Engineer: The target is the Xcc1710-like domain-containing protein from Burkholderiales.

Target sequence: MKLQPDNSGAHQGITAYGSAFVEVNGIRYTHSIIVMPEGPVRAWPAPSFAALTHACFQDLIQTLSGSAMIELLLFGSGARLRFPSPQLMTPFVERNIALETMDSHAACRTYNILAAEGRRVAAALLVGPDA

Starting minibinder: NNRVGRRIRVTVFAPDPDDPDSEGVVQIIVGGEVFEFPFPRSEKDPRAVMIRGLKKAVKQSKDPINKEVIKAMIEWVRENPGADPKPQRLYAVN

Computed backbone of the complex, before any changes:
Amino acid sequence: MKLQPDNSGAHQGITAYGSAFVEVNGIRYTHSIIVMPEGPVRAWPAPSFAALTHACFQDLIQTLSGSAMIELLLFGSGARLRFPSPQLMTPFVERNIALETMDSHAACRTYNILAAEGRRVAAALLVGPDA
Amino acid sequence: NNRVGRRIRVTVFAPDPDDPDSEGVVQIIVGGEVFEFPFPRSEKDPRAVMIRGLKKAVKQSKDPINKEVIKAMIEWVRENPGADPKPQRLYAVN
């Protein structure tokens, strides 16, 4: 049995993380991002958990709507597990998008698993010094 | 085009340099199985982390084909000592 590079698709994968960054396909991001199996990494204008607003989640929904039909959203809440208020989550429930909350590093690892299984998953990750 | 092989992905997530209590994690995803193993901050060699993690995954795997893919990945890491130890996404063929 021999191994060769998997060139079968531009499947985005999370390749590293640290206290203030996440790396996707070898590219480092020091701000909050949205990652999907297809398409470019998108900036997410959500600088920290404390700064989350309805507008942040509306931006997220709009980003997901412009891509493949996403069935599951992983919300990476930054350095610690923290749950957004339920009112912020209502638009996802209304669109039948399941949501799972975890710290951003756990979200990175879970994203890699679910994307590798072929799930229609997106990760919205709080990233940065104030995340 | 080729759907007969299995995919393997190995990712070494370094410990957080700013958190002295953090550990690294090696993540191995192969043929529907997932293995994650911590490694201590004192470990500085990503290749050694990969090989040790892959060896543990062989022992824990319940799928004979996945075991063979993991063993092939160990040999690939050994045979490529000058290769960049970045996360590897590889496809197994006969």

Every structure and binding effect discussed here is computed, not measured.

Does the binder mutation Arg9Ile improve binding to the target?

Analyst: Yes, it is predicted to, and this variant becomes the reference, the design that further mutations build on. In the binder's first strand, Arg9 rests against target Gly13, whereas isoleucine only grazes target Ala116. The contacts don't explain the gain, though a beta-branched residue may suit the strand better.

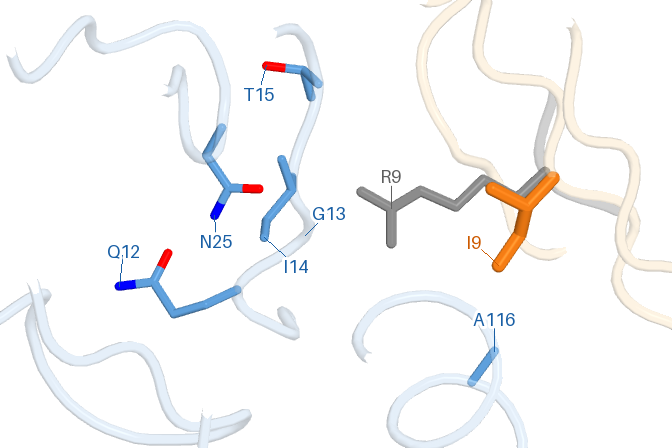
Arg9Ile near target Gly13 and Ala116, with the old side chain gray, the new one orange and target residues blue. Dashes in these pictures mark polar contacts in a single prediction; only those that persist from model to model count as bonds in the text.

Engineer: Is the Leu90Val variant a weaker or stronger partner?

Analyst: Neither, by prediction, so Leu90 stays. This fourth-strand leucine meets target Leu3 and Gln4, while the shorter valine hardly reaches Leu3. Binder Arg89 also loses its salt bridge to target Asp6. Both losses seem tolerable.

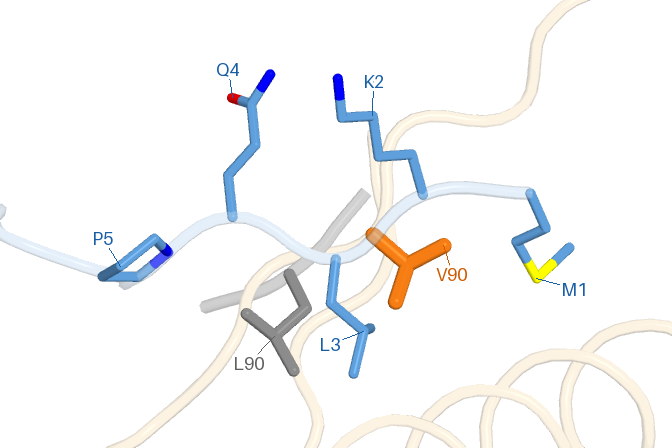
Leu90Val beside target Met1 through Pro5.

Engineer: Good or bad for binding: Arg3His, Val34Ser and Tyr91Arg?

Analyst: Good, the predictions say, and all three enter the reference. In a binder loop, His3 reaches target Met1, where arginine had no steady partner. Ser34 keeps valine's contact with target Ile113. In the fourth strand, Tyr91 simply lies against target Asp6; arginine adds a salt bridge to it, a hydrogen bond to target Ser8 and backbone pairing with target Gln4. The charges are complementary, but this trial cannot assign credit to any one mutation.

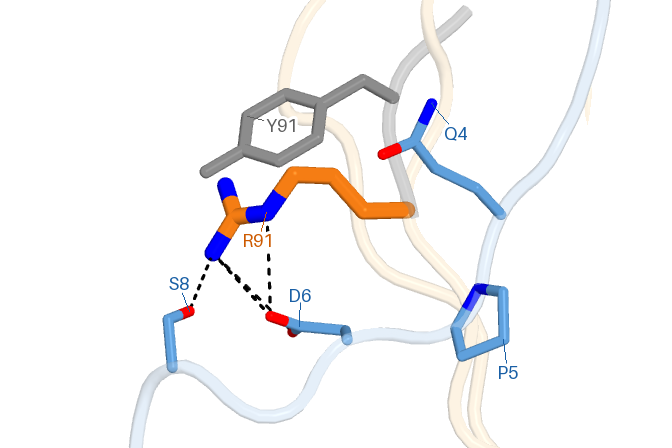
Tyr91Arg with target Gln4, Asp6 and Ser8.

Engineer: If a variant with Ala72Ile, Arg91Glu and Val93Met were made, would it lose grip?

Analyst: No, its predicted grip stays about the same, and the reference stands. Ile72, like alanine, touches target Met1 and Leu3. The fourth strand shifts, however: Glu91 gives up target Asp6 and Ser8, and its backbone pairs with target Lys2 instead of Gln4. Met93 loses valine's pairing with that lysine and just brushes target Met1. This edge apparently accepts another alignment.

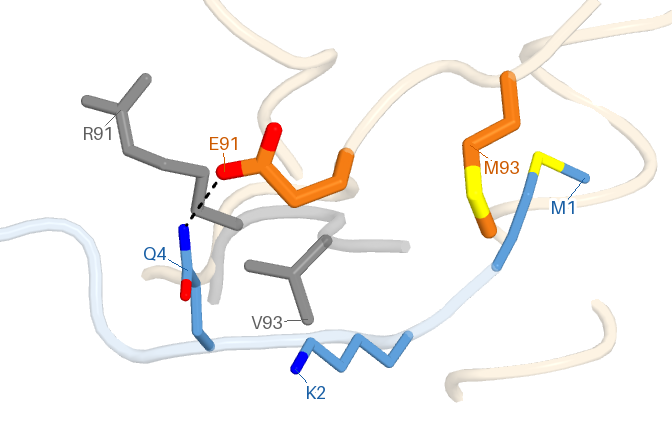
Arg91Glu and Val93Met with target Met1, Lys2 and Gln4, the old binder overlaid on the new pose.

Engineer: Does Phe13Trp improve binding?

Analyst: No, it makes predicted binding worse, so Phe13 stays. From the first strand, phenylalanine lies against target Ile14 through Tyr17 and Arg109. Tryptophan keeps these and adds target Cys108, but binder Thr11 leaves target Thr15, binder Asp16 leaves target Gly18, and binder Gln27 loses its hydrogen bond to target Asn112. The larger ring may wedge its neighbors away.

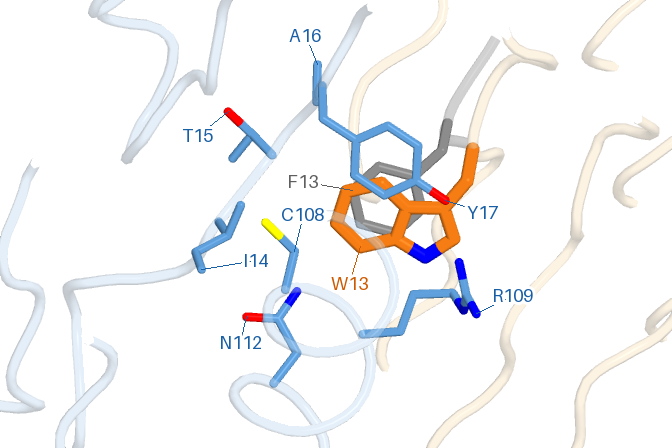
Phe13Trp among target Ile14 through Tyr17, Cys108, Arg109 and Asn112.

Engineer: Do Thr11Ser, Ile29Phe and Arg89Tyr make a weaker or stronger partner?

Analyst: Weaker, it appears from the predictions, and none is kept. Ser11 loses threonine's contact with target Thr15. In the second strand, Phe29 holds target Ile113 but trades Asn112 for Glu117. Tyr89 keeps the backbone bond to target Asp6 while leaning toward target Ala116. That alanine gains other contacts too, but binder Gln27 loses its bond to target Asn112 and binder Val25 leaves target Arg109. The fit along the target helix may suffer.

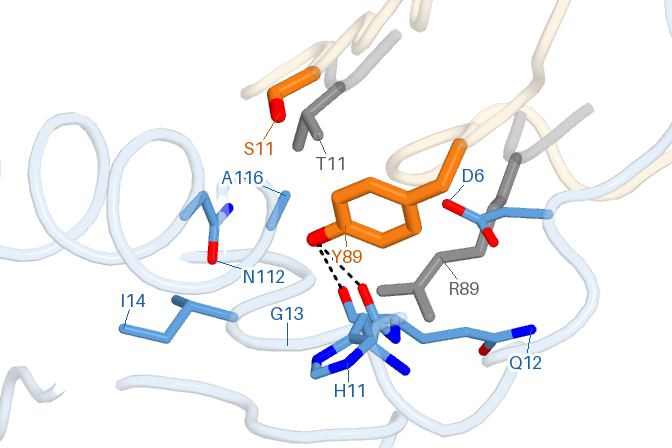
Arg89Tyr and Thr11Ser near target Asp6, Ile14, Asn112 and Ala116.

Engineer: Good or bad for binding: Thr11Asn, Phe13Tyr, Met73Phe and Val93Gln?

Analyst: Bad, as modelled, so the reference holds. Tyr13 gains hydrogen bonds to target Asn112 and the target's Ile14 backbone, Gln93 bonds to target Gln4, and Phe73 still meets target Leu3. Yet Tyr13 no longer sits snugly against target Ile14 and Thr15, and Asn11 only skims that threonine. New polar bonds may not repay the lost packing, though no mutation is isolated.

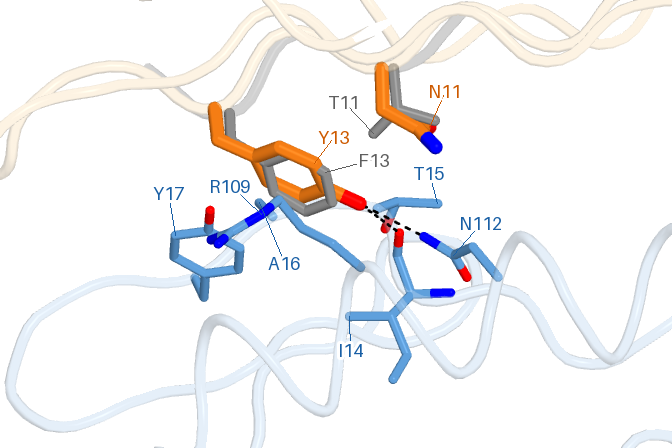
Phe13Tyr and Thr11Asn with target Ile14 through Tyr17, Arg109 and Asn112.

Engineer: Would Arg91Thr loosen the binder's grip?

Analyst: No, the computed grip is about the same, and Arg91 stays. Threonine loses the salt bridge to target Asp6 and the hydrogen bond to target Ser8, keeping only backbone pairing with target Gln4. Arginine's side-chain bonds therefore look dispensable.

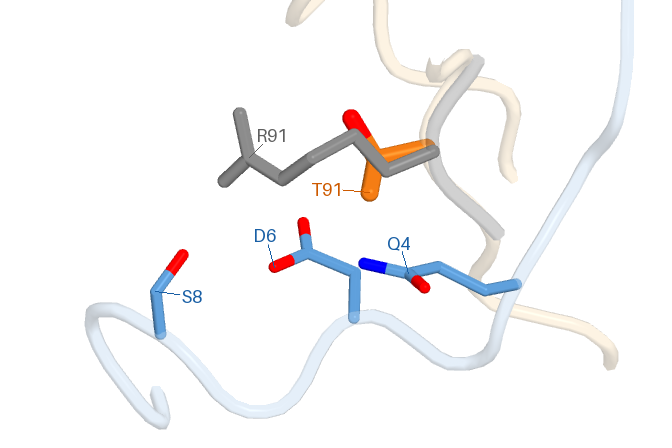
Arg91Thr beside target Gln4, Asp6 and Ser8.

Engineer: Do Ala48Glu, Glu68Lys, Arg91Tyr and Val93Glu improve binding?

Analyst: No, they are predicted to be roughly neutral and are not carried forward. Binder position 48 has no steady target contact, and position 68 touches target Met1 with either charge. Tyr91 drops arginine's side-chain bonds, and Glu93 drops valine's packing against target Lys2 and Gln4. Both retain their backbone bonds, which may be why little changes.

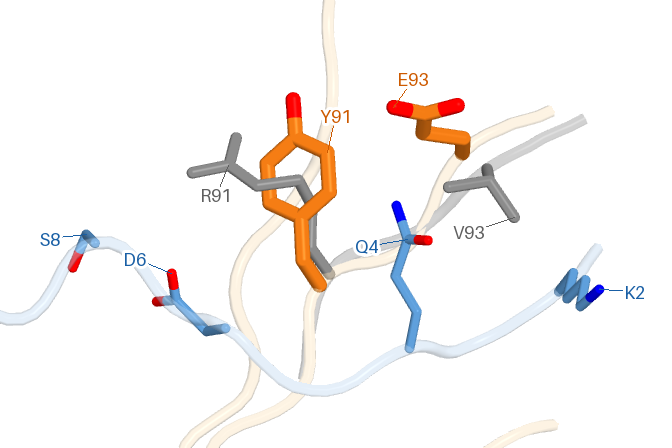
Arg91Tyr and Val93Glu along target Lys2, Gln4, Asp6 and Ser8.

Engineer: Is a variant with Asp19Val, Val25Ala, Arg91Ser and Val93His a weaker or stronger partner?

Analyst: Weaker, by prediction, so it is set aside. In a binder loop, Val19 scarcely reaches target Ser19, which aspartate touched. In the second strand, Ala25 nearly loses valine's contact with target Arg109. Ser91 and His93 keep their backbone pairing. Since those two positions tolerate other changes, the losses at 19 and 25 are likelier causes.

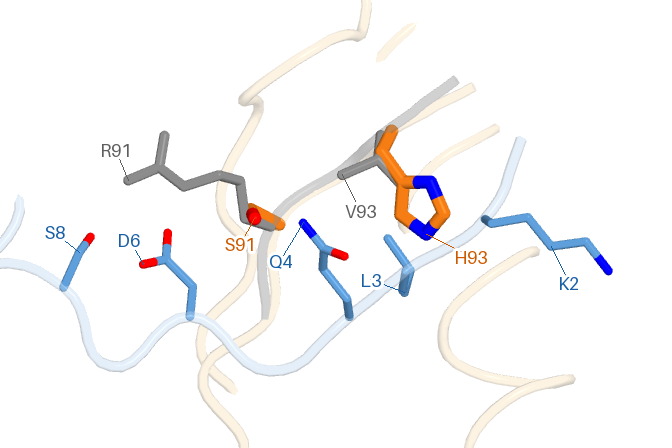
Arg91Ser and Val93His with target Lys2 through Gln4, Asp6 and Ser8.

Engineer: Good or bad for binding: Pro40Lys, Met50Arg and Met73Ala?

Analyst: Neither, in the predictions, and the reference is unchanged. Binder positions 40 and 50 have no steady target contact before or after. In the second helix, Ala73 gives up most of methionine's contact with target Leu3. Binder Asp16 loses part of its hold on target Gly18 and Ser19, but binder Asp18 gains a hydrogen bond to that serine, perhaps compensating.

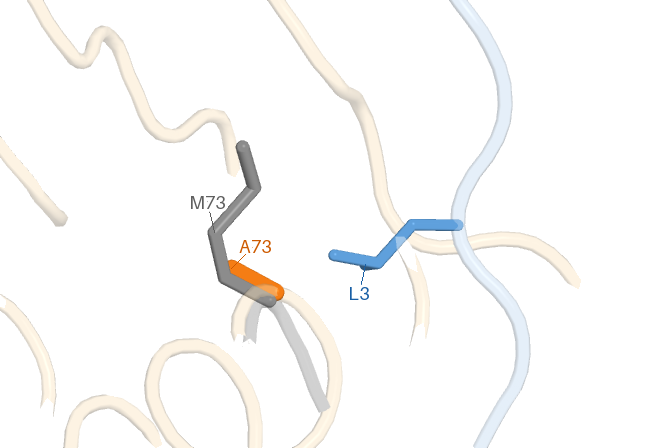
Met73Ala next to target Leu3.

Engineer: With Ser34Glu, Glu36Asp, Arg89Val and Leu90Tyr, would the binder lose grip?

Analyst: Yes, its grip is expected to loosen, so none is adopted. Val89 and Tyr90 preserve the old contacts with target Leu3 through Asp6. In the third strand, Glu34 still meets target Ile113 but brings a negative charge near target Glu117. The shorter Asp36 keeps the salt bridge to target Arg109 without lying against it. Repulsion at position 34 is a plausible cause, though untested alone.

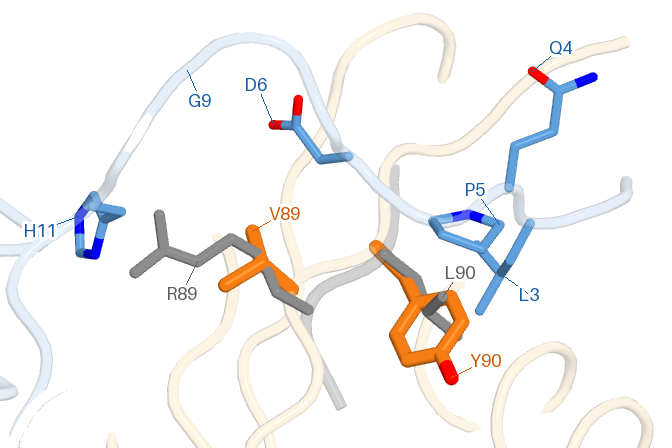
Arg89Val and Leu90Tyr near target Leu3 through Asp6.

Engineer: Do Ile8Arg, Asp16Asn, Val25Ala and Ala92Glu improve binding?

Analyst: No, predicted binding is far worse, and the reference stays. The binder's loop residue Asp16 touches target Gly18 and hydrogen-bonds to both backbone and side chain of target Ser19. Asparagine abandons these for target His105, perhaps because an amide accepts hydrogen bonds less well than a carboxylate. Ala25 again recedes from target Arg109, and binder Thr11 leaves target Thr15. Arg8 and Glu92 place charges against the target's hydrophobic Leu3 and Met1, respectively, which could add to the cost.

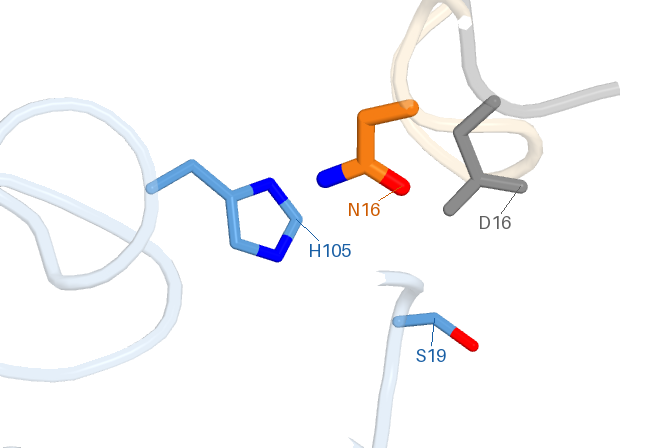
Asp16Asn with target Ser19 and His105, the old binder overlaid on the new pose.

Engineer: Do Asp16Pro, Gln27Glu and Arg89Leu give a weaker or stronger partner?

Analyst: Much weaker, as computed, and none is kept. Pro16 touches target Tyr17 but cannot replace aspartate's bonds to target Ser19. Glu27 remains against target Arg109, yet loses glutamine's hydrogen bonds to that residue's backbone and to target Asn112. Unlike glutamine, a charged glutamate side chain cannot donate to a backbone carbonyl. Leu89 preserves the contacts with target Asp6, so the other two mutations seem likelier causes.

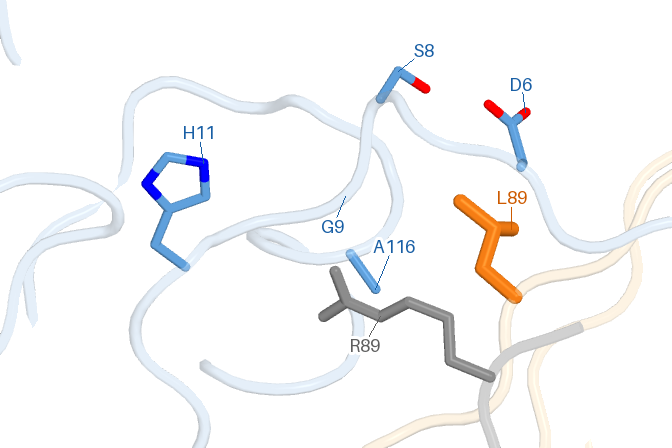
Arg89Leu near target Asp6, Ser8 and His11.

Engineer: Good or bad for binding: Val93Ile?

Analyst: Neither good nor bad, by prediction, so Val93 stays. Both residues pair with the backbone of target Lys2 and rest against target Lys2 and Gln4. The extra carbon finds no new partner.

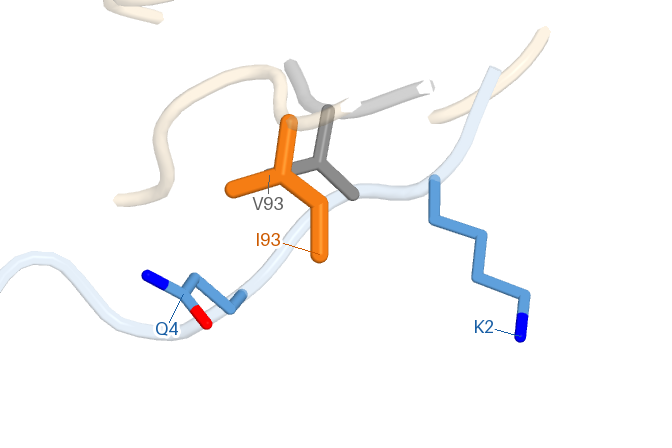
Val93Ile beside target Lys2 and Gln4.

Engineer: If a variant with Met73Ala, Trp76Leu, Val77Ile and Pro87His were made, would it lose grip?

Analyst: No, its grip is predicted to tighten, and it becomes the reference. In the second helix, Leu76 settles against target Leu3, which tryptophan only grazed, while Ala73 withdraws from it. Ile77, like valine, has no steady target contact. In the fourth strand, His87 keeps proline's contact with target Thr15. The helix may fit better around target Leu3, but the individual contributions are unresolved.

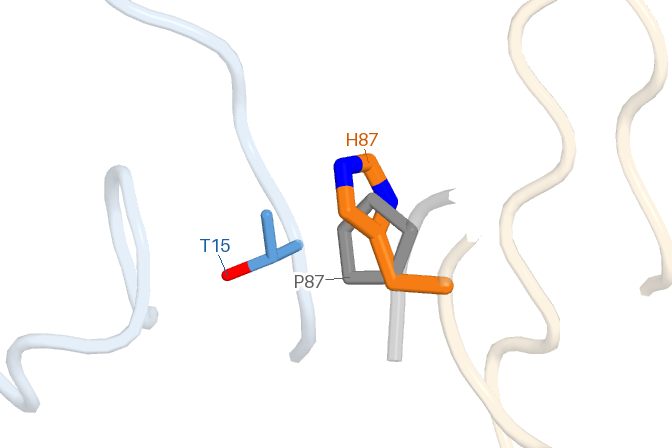
Pro87His next to target Thr15.

Engineer: Do Phe13Leu, Ser34Leu, Val69Phe and Asn94Glu improve binding?

Analyst: No, they make modelled binding far worse and are dropped. Leu13 still meets target Ile14 through Tyr17 but no longer reaches target Arg109. Leu34 keeps target Ile113, Phe69 adds target Leu3 to Met1, and Glu94 loses a faint contact with target Lys2. Binder Thr11, Ile29 and Glu36 also lose packing against target Thr15, Asn112 and Arg109, respectively. Removing the ring at position 13 may unsettle this patch, though the other mutations could contribute.

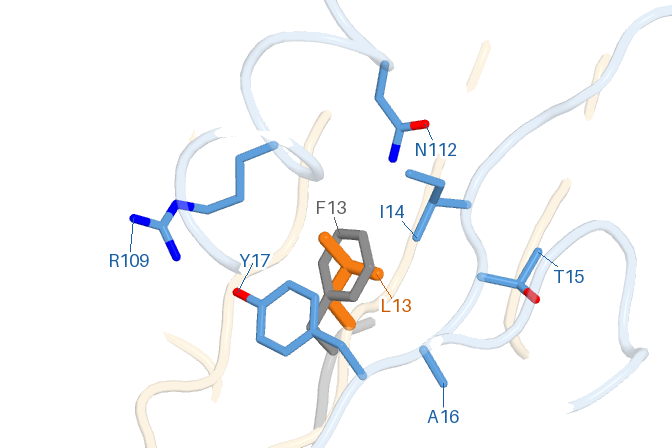
Phe13Leu among target Ile14 through Tyr17, Arg109 and Asn112.

Engineer: Is the Leu76Ile variant a weaker or stronger partner?

Analyst: Apparently neither, going by the predictions, so Leu76 stays. Both isomers contact target Leu3, and binder Val69 now touches it too. Either aliphatic shape seems to serve.

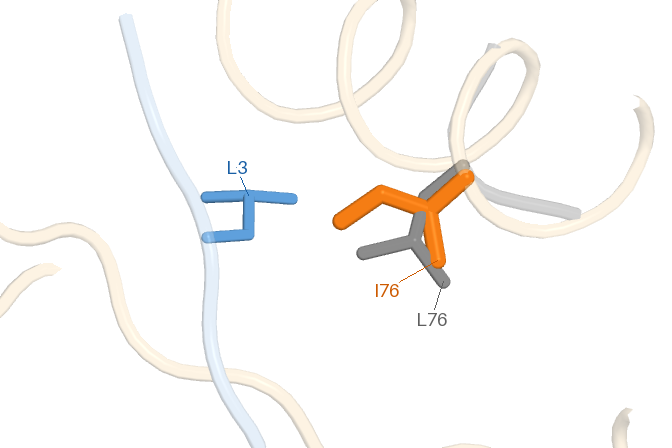
Leu76Ile beside target Leu3.

Engineer: Good or bad for binding: Glu36Asp?

Analyst: Neither, as computed, and Glu36 remains. Glutamate lies along target Arg109 and forms a salt bridge, while the shorter aspartate hardly reaches it. That bridge seems to contribute little.

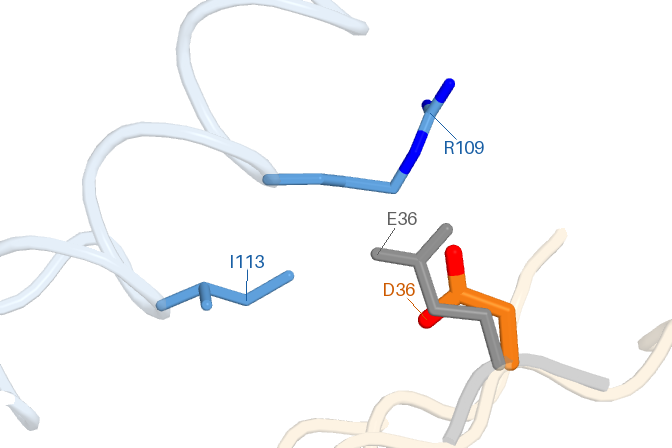
Glu36Asp near target Arg109 and Ile113.

Engineer: Which design ranks best overall?

Analyst: The one carrying Arg3His, Arg9Ile, Val34Ser, Met73Ala, Trp76Leu, Val77Ile, Pro87His and Tyr91Arg. Its predicted binding is far better than the starting design's, and its interface is modelled with confidence.

Final sequence: NNHVGRRIIVTVFAPDPDDPDSEGVVQIIVGGESFEFPFPRSEKDPRAVMIRGLKKAVKQSKDPINKEVIKAAIELIRENPGADPKHQRLRAVN

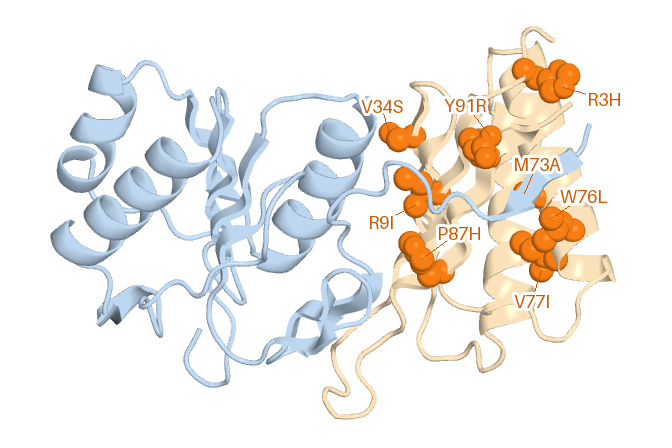
The whole final complex, with the target pale blue, the binder pale orange and side chains that differ from the start as orange spheres.

Engineer: What does this target want from a binder?

Analyst: The predictions favor phenylalanine at binder position 13, spanning target Ile14 through Tyr17 and Arg109. Tryptophan fares worse alone, and tyrosine and leucine do so in combinations. Around it, they favor binder Thr11 against target Thr15, Asp16 accepting hydrogen bonds from target Ser19, the Gln27 amide bonding to target Arg109 and Asn112, and aliphatic Val25 and Ile29 along the target helix. The evidence for these surrounding positions comes from grouped mutations.

At the target's N-terminus, they favor backbone pairing through binder positions 89, 91 and 93, with considerable side-chain freedom at the latter two, and an aliphatic residue at 76 against target Leu3. In the binder's first strand, isoleucine is preferred to arginine at 9.

They argue against resizing binder Phe13, shrinking Val25, disrupting the bonds of Asp16 or Gln27, and possibly placing an acid near target Glu117. Salt bridges from binder positions 36 and 91 appear optional, and extra contacts seem a poor trade when they disturb the patch around Phe13.